Scientist: The target is a dihydroneopterin aldolase/epimerase domain-containing protein from Pseudomonadota: MTTTSSIELKDIILNTNIGTYGPNDPVPDHHVLDLTLQIDTEKVLIPQDGMEHVFDYDPLIANLKALAQTGHRETQEWLMSQIAHLCAQRPAIQTIEIYLRKFPAHQGTGSVGVRLALDKVDFARLRAQP

The starting minibinder is: SAARRRLRRNRRDPRGYRREIRALIRQLEGRLELAQQAYQQAYEQAKEASDPEEKRALEERRNQLQPRIQALRRALRRLRAEEQQ

In silico complex, binder last:
């Protein structure tokens, strides 16, 4: 059994500008982000108390919110791809799982979204891309 | 915001408080309706435009309205929840 550790961001509200909506498909209120980040276990099983020993996710959250507001995107998948690249800038992150969905969905109920999970090999490959 | 702080100060007059909330709701509903109409107009004009430059300008106008509509909806949801207290 391999020891694993993660940071889980749940129900993060992103103010976005994604897609095009006709008369029968109203503009959604926002998008919601869940983000699971596998990180070095030494960032969770720490040797002593102190912020210097943990993964500081506050700048990541701020950057995600700012990224979401950088103009119009045609697709949720493009924002998701940009989120993956943003996470790849942090060397402590080993894998990611991203779930991005709009609220409310079509006809004012539920949600519609996309999910992406990258394992260590695929995430390392993403990080290596120019 | 100043409007939300003013509403909080008026909680000792429940009838006046509800009247102010309802008035603000009606004001924002009017602004939302205008923004939705502008979005729909730009949406339809962009679909029918044959000139690429005109089409792009109309699409940009349409896209700039989306965050406006979203902000108005968020404000209305907060006010309607406040009205029910």
């Amino acid at each position: 059994m391999t020891t694993t550790s993660s940071i889980e961001l749940k129900d993060i509200i992103l103010n976005t500008n994604i897609g095009t909506y006709g008369p029968n498909d109203p503009v959604p209120d926002h998008h919601v982000l869940d983000l699971t980040l596998q990180i070095d276990t030494e960032k969770v099983l720490i040797p002593q108390d102190g912020m210097e020993h943990v993964f500081d996710y506050d700048p990541l959250i701020a950057n995600l919110k700012a990224l979401a507001q950088t103009g119009h995107r045609e697709t949720q998948e493009w924002l998701m791809s940009q989120i993956a690249h943003l996470c790849a800038q942090r060397p402590a992150i080993q894998t990611i799982e991203i779930y991005l969905r709009k609220f409310p969905a079509h006809q004012g109920t539920g949600s519609v979204g996309v999910r992406l999970a990258l394992d260590k090999v695929d995430f390392a490959r993403l990080r290596a891309q120019p | 915001s100043a409007a939300r702080r003013r509403l909080r100060r008026n909680r000792r007059d429940p009838r006046g408080y509800r009247r102010e909330i309802r008035a603000l709701i009606r004001q924002l509903e009017g602004r939302l309706e205008l923004a939705q109409q502008a979005y729909q107009q730009a949406y339809e004009q962009a679909k029918e435009a044959s000139d690429p430059e005109e089409k792009r300008a109309l699409e940009e106008r349409r896209n700039q309205l989306q965050p406006r509509i979203q902000a108005l909806r968020r404000a209305l949801r907060r006010l309607r929840a406040e009205e029910q207290q």

All structures and binding changes here are computed predictions, unconfirmed by measurement.

Will the target be bound less tightly after the binder changes N63D and Q66T?

Colleague: Yes, less tightly, by prediction. On helix 3, N63 hydrogen-bonds to target H72, while Q66 bonds to target N17 and the backbone of I18 and G19. Threonine may be too short to reach that loop, but the new pose is uncertain and either change could be responsible.

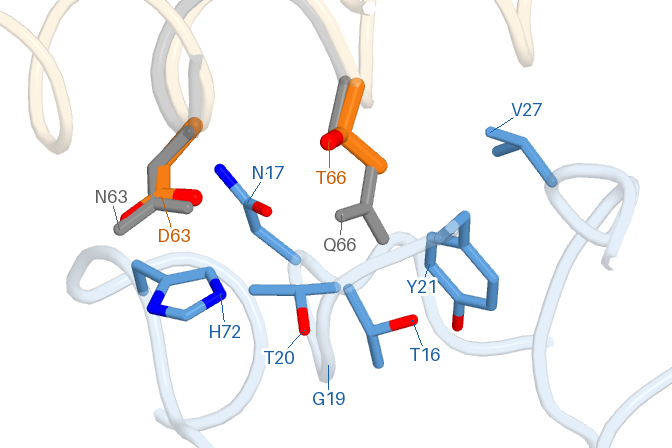
Binder changes N63D and Q66T near target N17, G19 and H72, with old side chains gray, new ones orange and target residues blue. In every panel, a dashed line is a polar contact in that particular model; the description keeps to bonds found in a majority of the models.

Scientist: Is the R62E, Q66S variant predicted to bind more strongly?

Colleague: No, it appears to bind far more weakly, with no reliable placement. Binder R62 originally lies against target T20. Glutamate shortens that side chain and reverses its charge, while serine probably cannot span the gap that Q66 bridges.

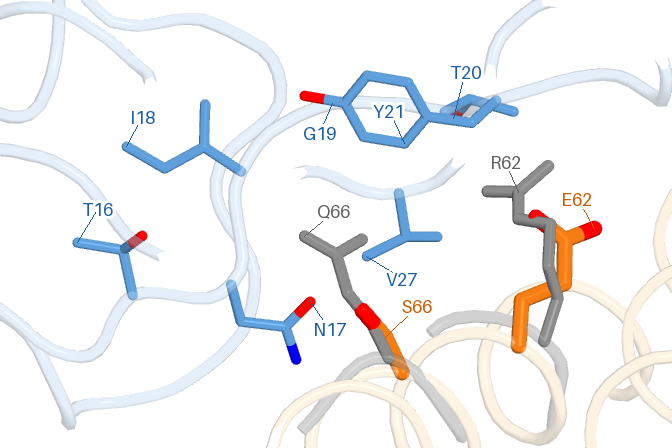
R62E and Q66S overlaid on the earlier pose, near target N17, G19 and T20.

Scientist: Relative to the start, is Y39R a tighter or a looser binder?

Colleague: Looser, the prediction says. Y39, on helix 2, hydrogen-bonds to the backbone of target Y21. Arginine can also donate hydrogen bonds, but its position is unresolved, so the contacts don't explain the loss.

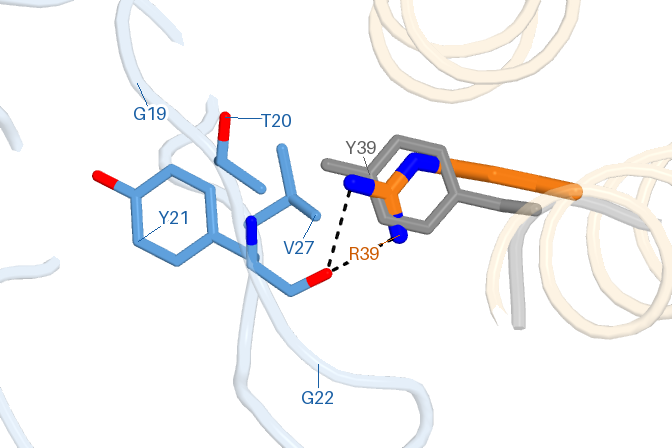
Y39R beside target Y21, G22 and V27.

Scientist: Tell me what Y39K with R62K does to affinity.

Colleague: It lowers predicted affinity sharply. The original residues meet target Y21 and T20. Lysine has neither tyrosine's ring nor arginine's flat, branched tip, so it may fit this loop poorly, though no dependable pose shows that.

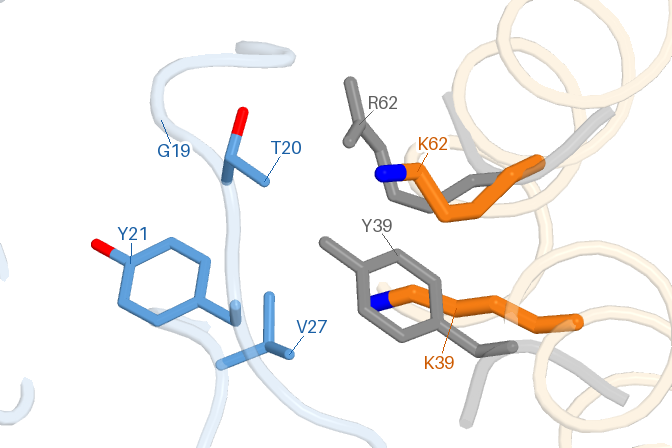
Y39K and R62K near target T20 and Y21.

Scientist: If the A46L, N63L variant were built, would it beat the start?

Colleague: Probably not; it's predicted to fall short. Binder A46, on helix 2, has no lasting target contact, and leucine at 63 cannot make asparagine's side-chain hydrogen bond to target H72. That may be the cost, but the pose is unclear and added bulk at 46 could matter too.

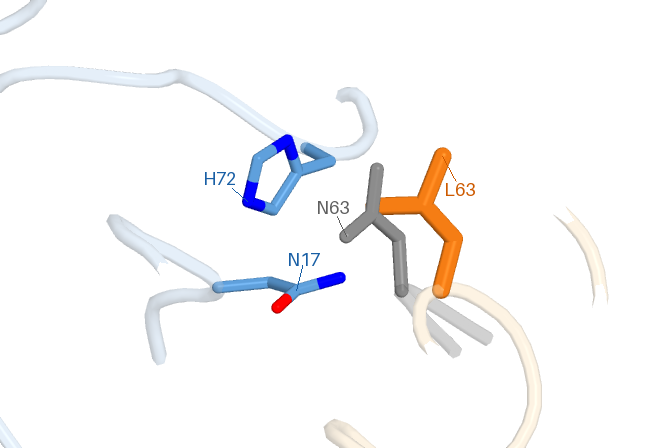
N63L beside target N17 and H72.

Scientist: Where does Q70D land relative to the start?

Colleague: Far below it in predicted binding. Q70, on helix 3, rests against target V27 and D29 and hydrogen-bonds to the backbone of P28. The variant can't be placed reliably, but a shorter side chain would plausibly miss that bond, and its negative charge could repel D29.

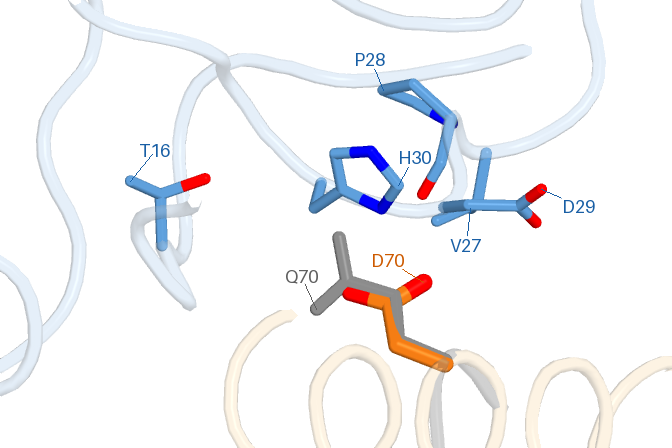
Q70D overlaid on the earlier pose, near target V27, P28 and D29.

Scientist: Will the target be bound less tightly after Y43F and Q70F?

Colleague: Yes, much less tightly, as modelled. Y43, on helix 2, covers target Y21 and G22, and phenylalanine removes only its hydroxyl. At 70, a bulky ring replaces a hydrogen-bonding amide. That seems the harsher swap, but the pose is uncertain and the effects aren't separated.

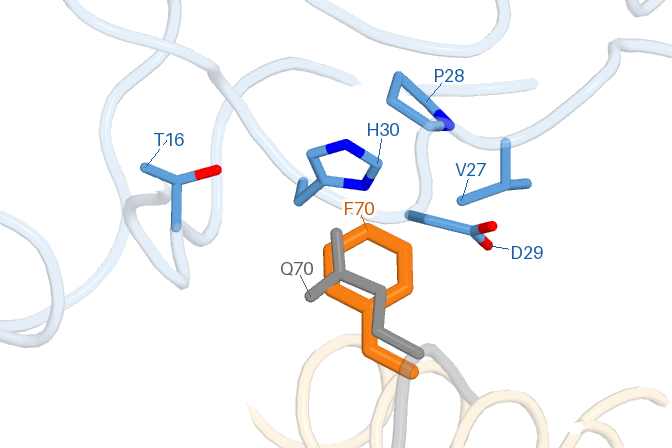
Q70F near target V27, P28 and D29.

Scientist: Is Y39R with P67G predicted to bind more strongly?

Colleague: Yes, it appears stronger, and becomes the best design so far. R39 keeps the hydrogen bond to target Y21's backbone, while G67 only grazes target N17, where proline rested. Binder Q70 gains a bond to target T16's backbone and Y43 shifts from target Y21 toward P23, although Q66 loses contact with Y21 and R74 trades its bond to target N15 for packing.

Since Y39R alone is predicted to weaken binding, P67G seems to make the difference, at least alongside arginine. Removing a proline may let helix 3 settle differently.

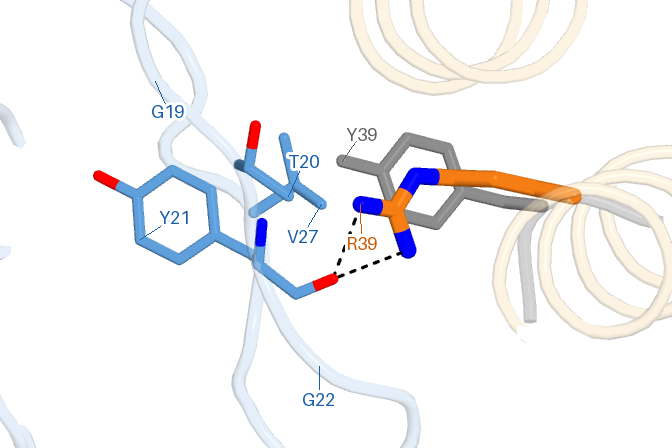
Y39R with target T20, Y21, G22 and V27.

Scientist: With both carried forward, does I69V make a tighter or a looser binder?

Colleague: Tighter, by prediction, so it stays. Neither residue at this helix 3 position touches the target consistently. Binder Y43 regains target Y21, and Q66 switches a hydrogen bond from target I18's backbone to Y21's. The smaller side chain may adjust how the helices sit, an indirect effect.

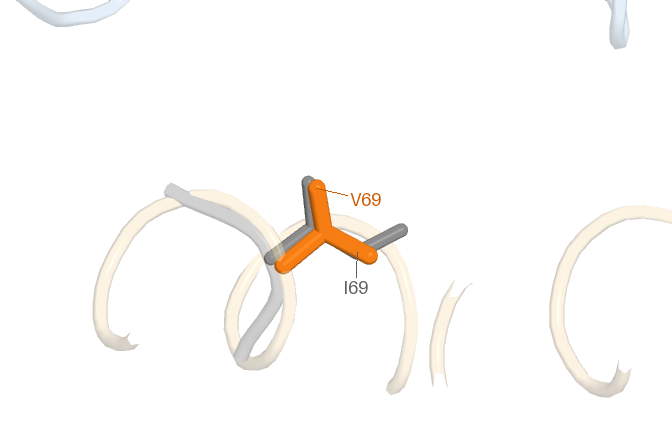
Binder change I69V, with no target residue close enough to draw.

Scientist: Tell me what adding E44S does to affinity.

Colleague: It lowers the computed affinity, so E44 stays. That helix 2 glutamate only brushes target P23, and serine makes no steady contact. This hardly explains the loss; serine's weaker preference for helices might.

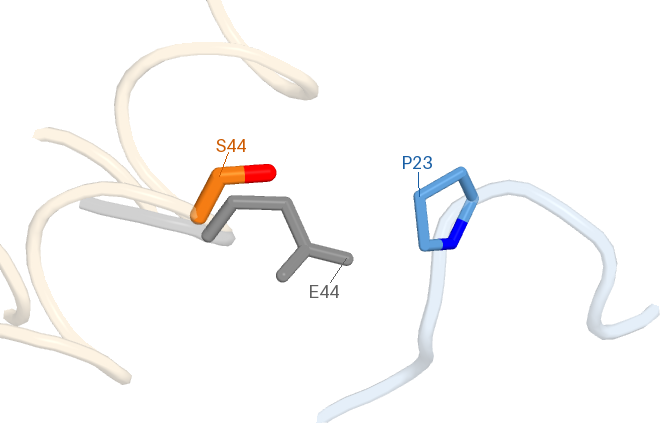
E44S near target P23.

Scientist: Would a design with Q40A and R73M beat the best design so far?

Colleague: Most likely, yes; predicted binding improves, and both changes carry forward. On helix 2, alanine still touches target P23, suggesting a small nonpolar group suffices. On helix 3, M73 gives up arginine's bond to target V27's backbone and lies against target D29, which binder R74 now also leans on. Neither change can be credited alone.

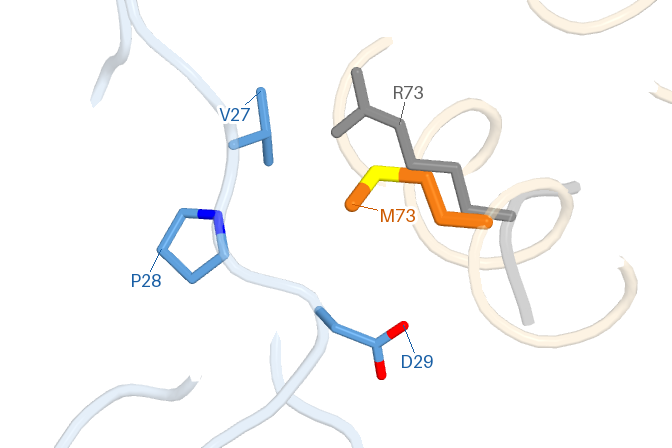
R73M beside target V27, P28 and D29.

Scientist: Where does R74Q with R77W land relative to that design?

Colleague: Below it, in the prediction. Both helix 3 arginines form salt bridges with target D29. Q74 instead hydrogen-bonds to target N15 and, backbone to backbone, to D29, while W77 lies across target I13, D29 and H30. Binder Q70 also swaps its bond to target P28 for one to H31. The new contacts apparently don't repay the lost charge pairing.

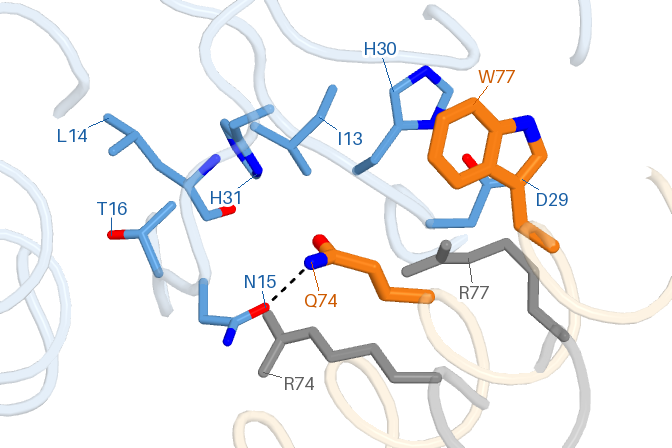
R74Q and R77W near target I13, N15, D29 and H30.

Scientist: Will the target be bound less tightly after Y43D and R77Q?

Colleague: Yes, far weaker binding is expected, and no clear pose emerges. In the best design so far, Y43 spreads over the target loop from T20 to P23. Aspartate lacks that broad surface, and glutamine at 77 cannot form a salt bridge with target D29. Both losses could contribute.

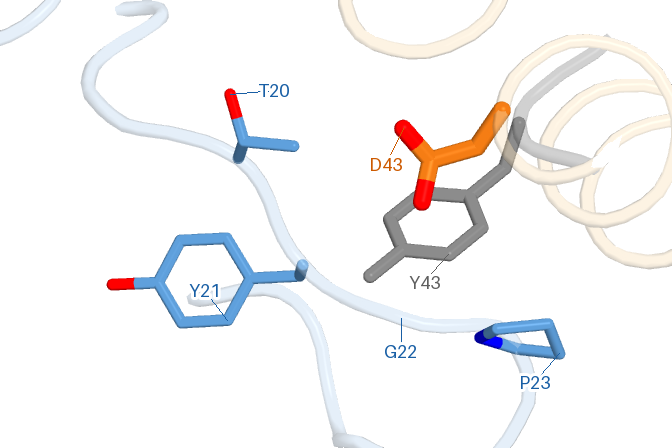
Y43D overlaid on the earlier pose, near target T20, Y21, G22 and P23.

Scientist: Is Q66D predicted to bind more strongly?

Colleague: No, it appears much weaker. Binder Q66 hydrogen-bonds to target N17 and the backbone of G19 and Y21, and touches V27. Aspartate's placement is uncertain, but it is shorter, charged and unable to donate side-chain hydrogen bonds, so it probably cannot sustain this network.

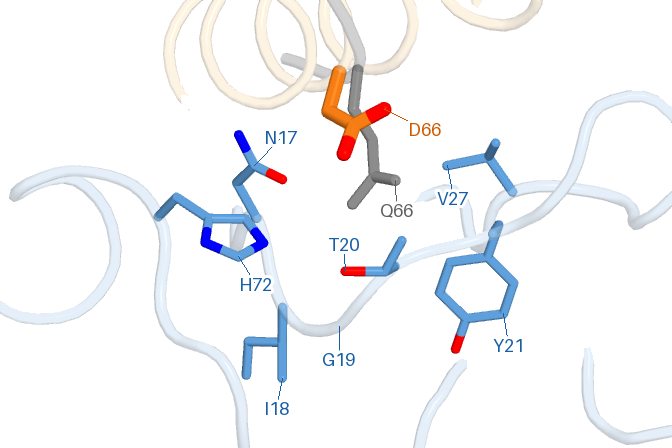
Q66D overlaid on the earlier pose, near target N17, G19, Y21 and V27.

Scientist: Relative to the best design so far, is R39K with Q70R tighter or looser?

Colleague: Far looser, as computed, with no trustworthy pose. R39 bonds to the backbone of target Y21 and G22, and Q70 to that of target T16 and P28. Lysine may not bridge like arginine, while arginine at 70 may be too long and lacks glutamine's hydrogen-bond acceptor.

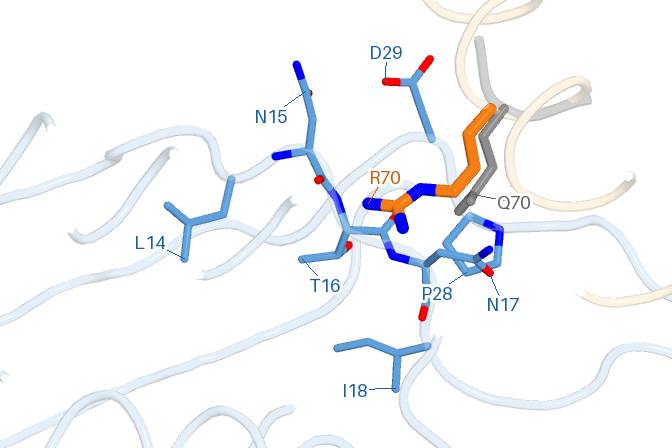
Q70R overlaid on the earlier pose, near target T16, N17 and P28.

Scientist: Tell me what N63Y with R77L does to affinity.

Colleague: It greatly lowers predicted affinity. Tyrosine may crowd the spot where N63 bonds to target H72, and leucine removes the charge that pairs with target D29. Both are inferences, since the variant's arrangement is unresolved.

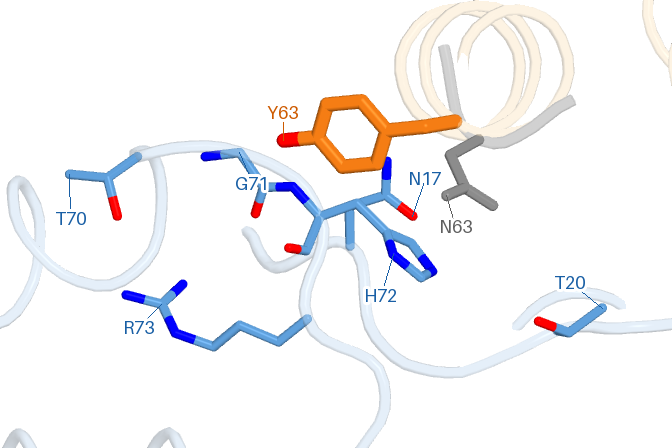
N63Y overlaid on the earlier pose, near target N17, T20 and H72.

Scientist: If R62H with Q66N were built, would it beat the best design so far?

Colleague: Probably not; it's expected to fall far short. H62 still touches target T20 and adds a bond to Y21's backbone. N66 keeps the bond to target N17 and touches Y21, but loses glutamine's backbone bonds, and binder R39 loses its bond to Y21. Even an amide may need glutamine's length here, though histidine could share the blame.

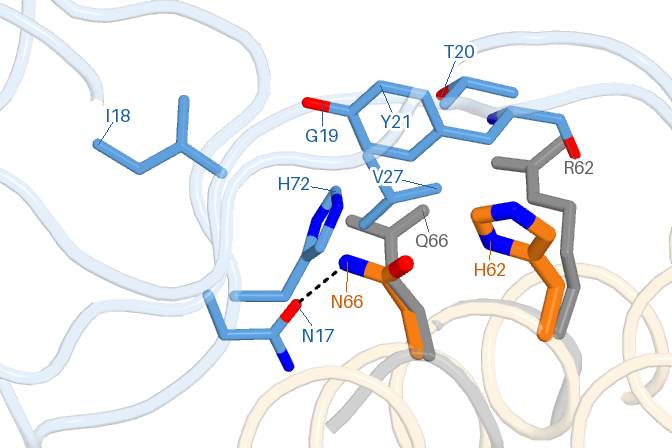
R62H and Q66N near target N17, G19, T20 and Y21.

Scientist: Where does R62M with N63D land relative to the best design so far?

Colleague: Far below it in modelled binding. Neither new residue holds a steady contact, where the old pair met target T20, N17 and H72. Binder Y43 also slips off target T20 and Y21. This end of the interface seems to loosen, and gains elsewhere, such as M73 touching target P104, apparently don't compensate.

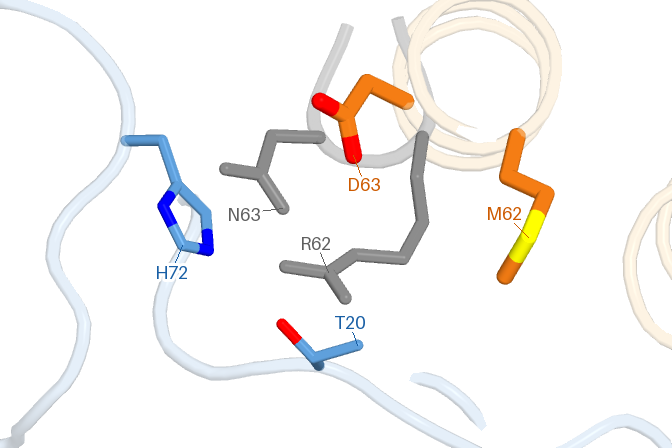
R62M and N63D near target T20 and H72.

Scientist: Which design is best overall?

Colleague: The one carrying Y39R, Q40A, P67G, I69V and R73M. It is predicted to bind far better than the start, with a confidently modelled interface: SAARRRLRRNRRDPRGYRREIRALIRQLEGRLELAQQARAQAYEQAKEASDPEEKRALEERRNQLQGRVQALMRALRRLRAEEQQ

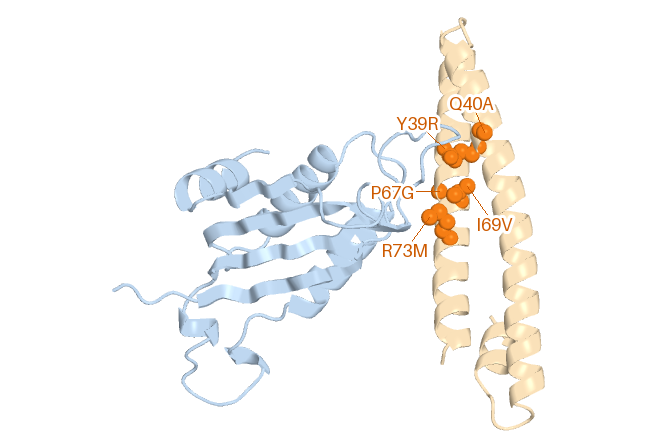
The final complex, with the target pale blue, the binder pale orange and side chains that differ from the start as orange spheres.

Scientist: What does this target want from a binder?

Colleague: The predictions favor side chains that reach the backbone of its loops and hydrogen-bond there. Glutamines at binder positions 66 and 70 are the clearest cases, since aspartate alone at either brings a large predicted loss.

Around them, the favored design has an aromatic ring at 43 over target T20 to P23, arginine at 62 against target T20, asparagine at 63 for target H72, and arginines at 74 and 77 pairing with target D29. Those preferences come from paired changes, so each is less certain. Arginine at 39 is favored together with glycine at 67, but not alone. Alanine at 40 and methionine at 73 are favored as a pair, and valine at 69 and glutamate at 44 suggest that residues with little or no target contact matter too.

The predictions argue against shortening or enlarging the central amides, putting acids at 43, 62, 63, 66 or 70, and removing the positive charges that pair with target D29.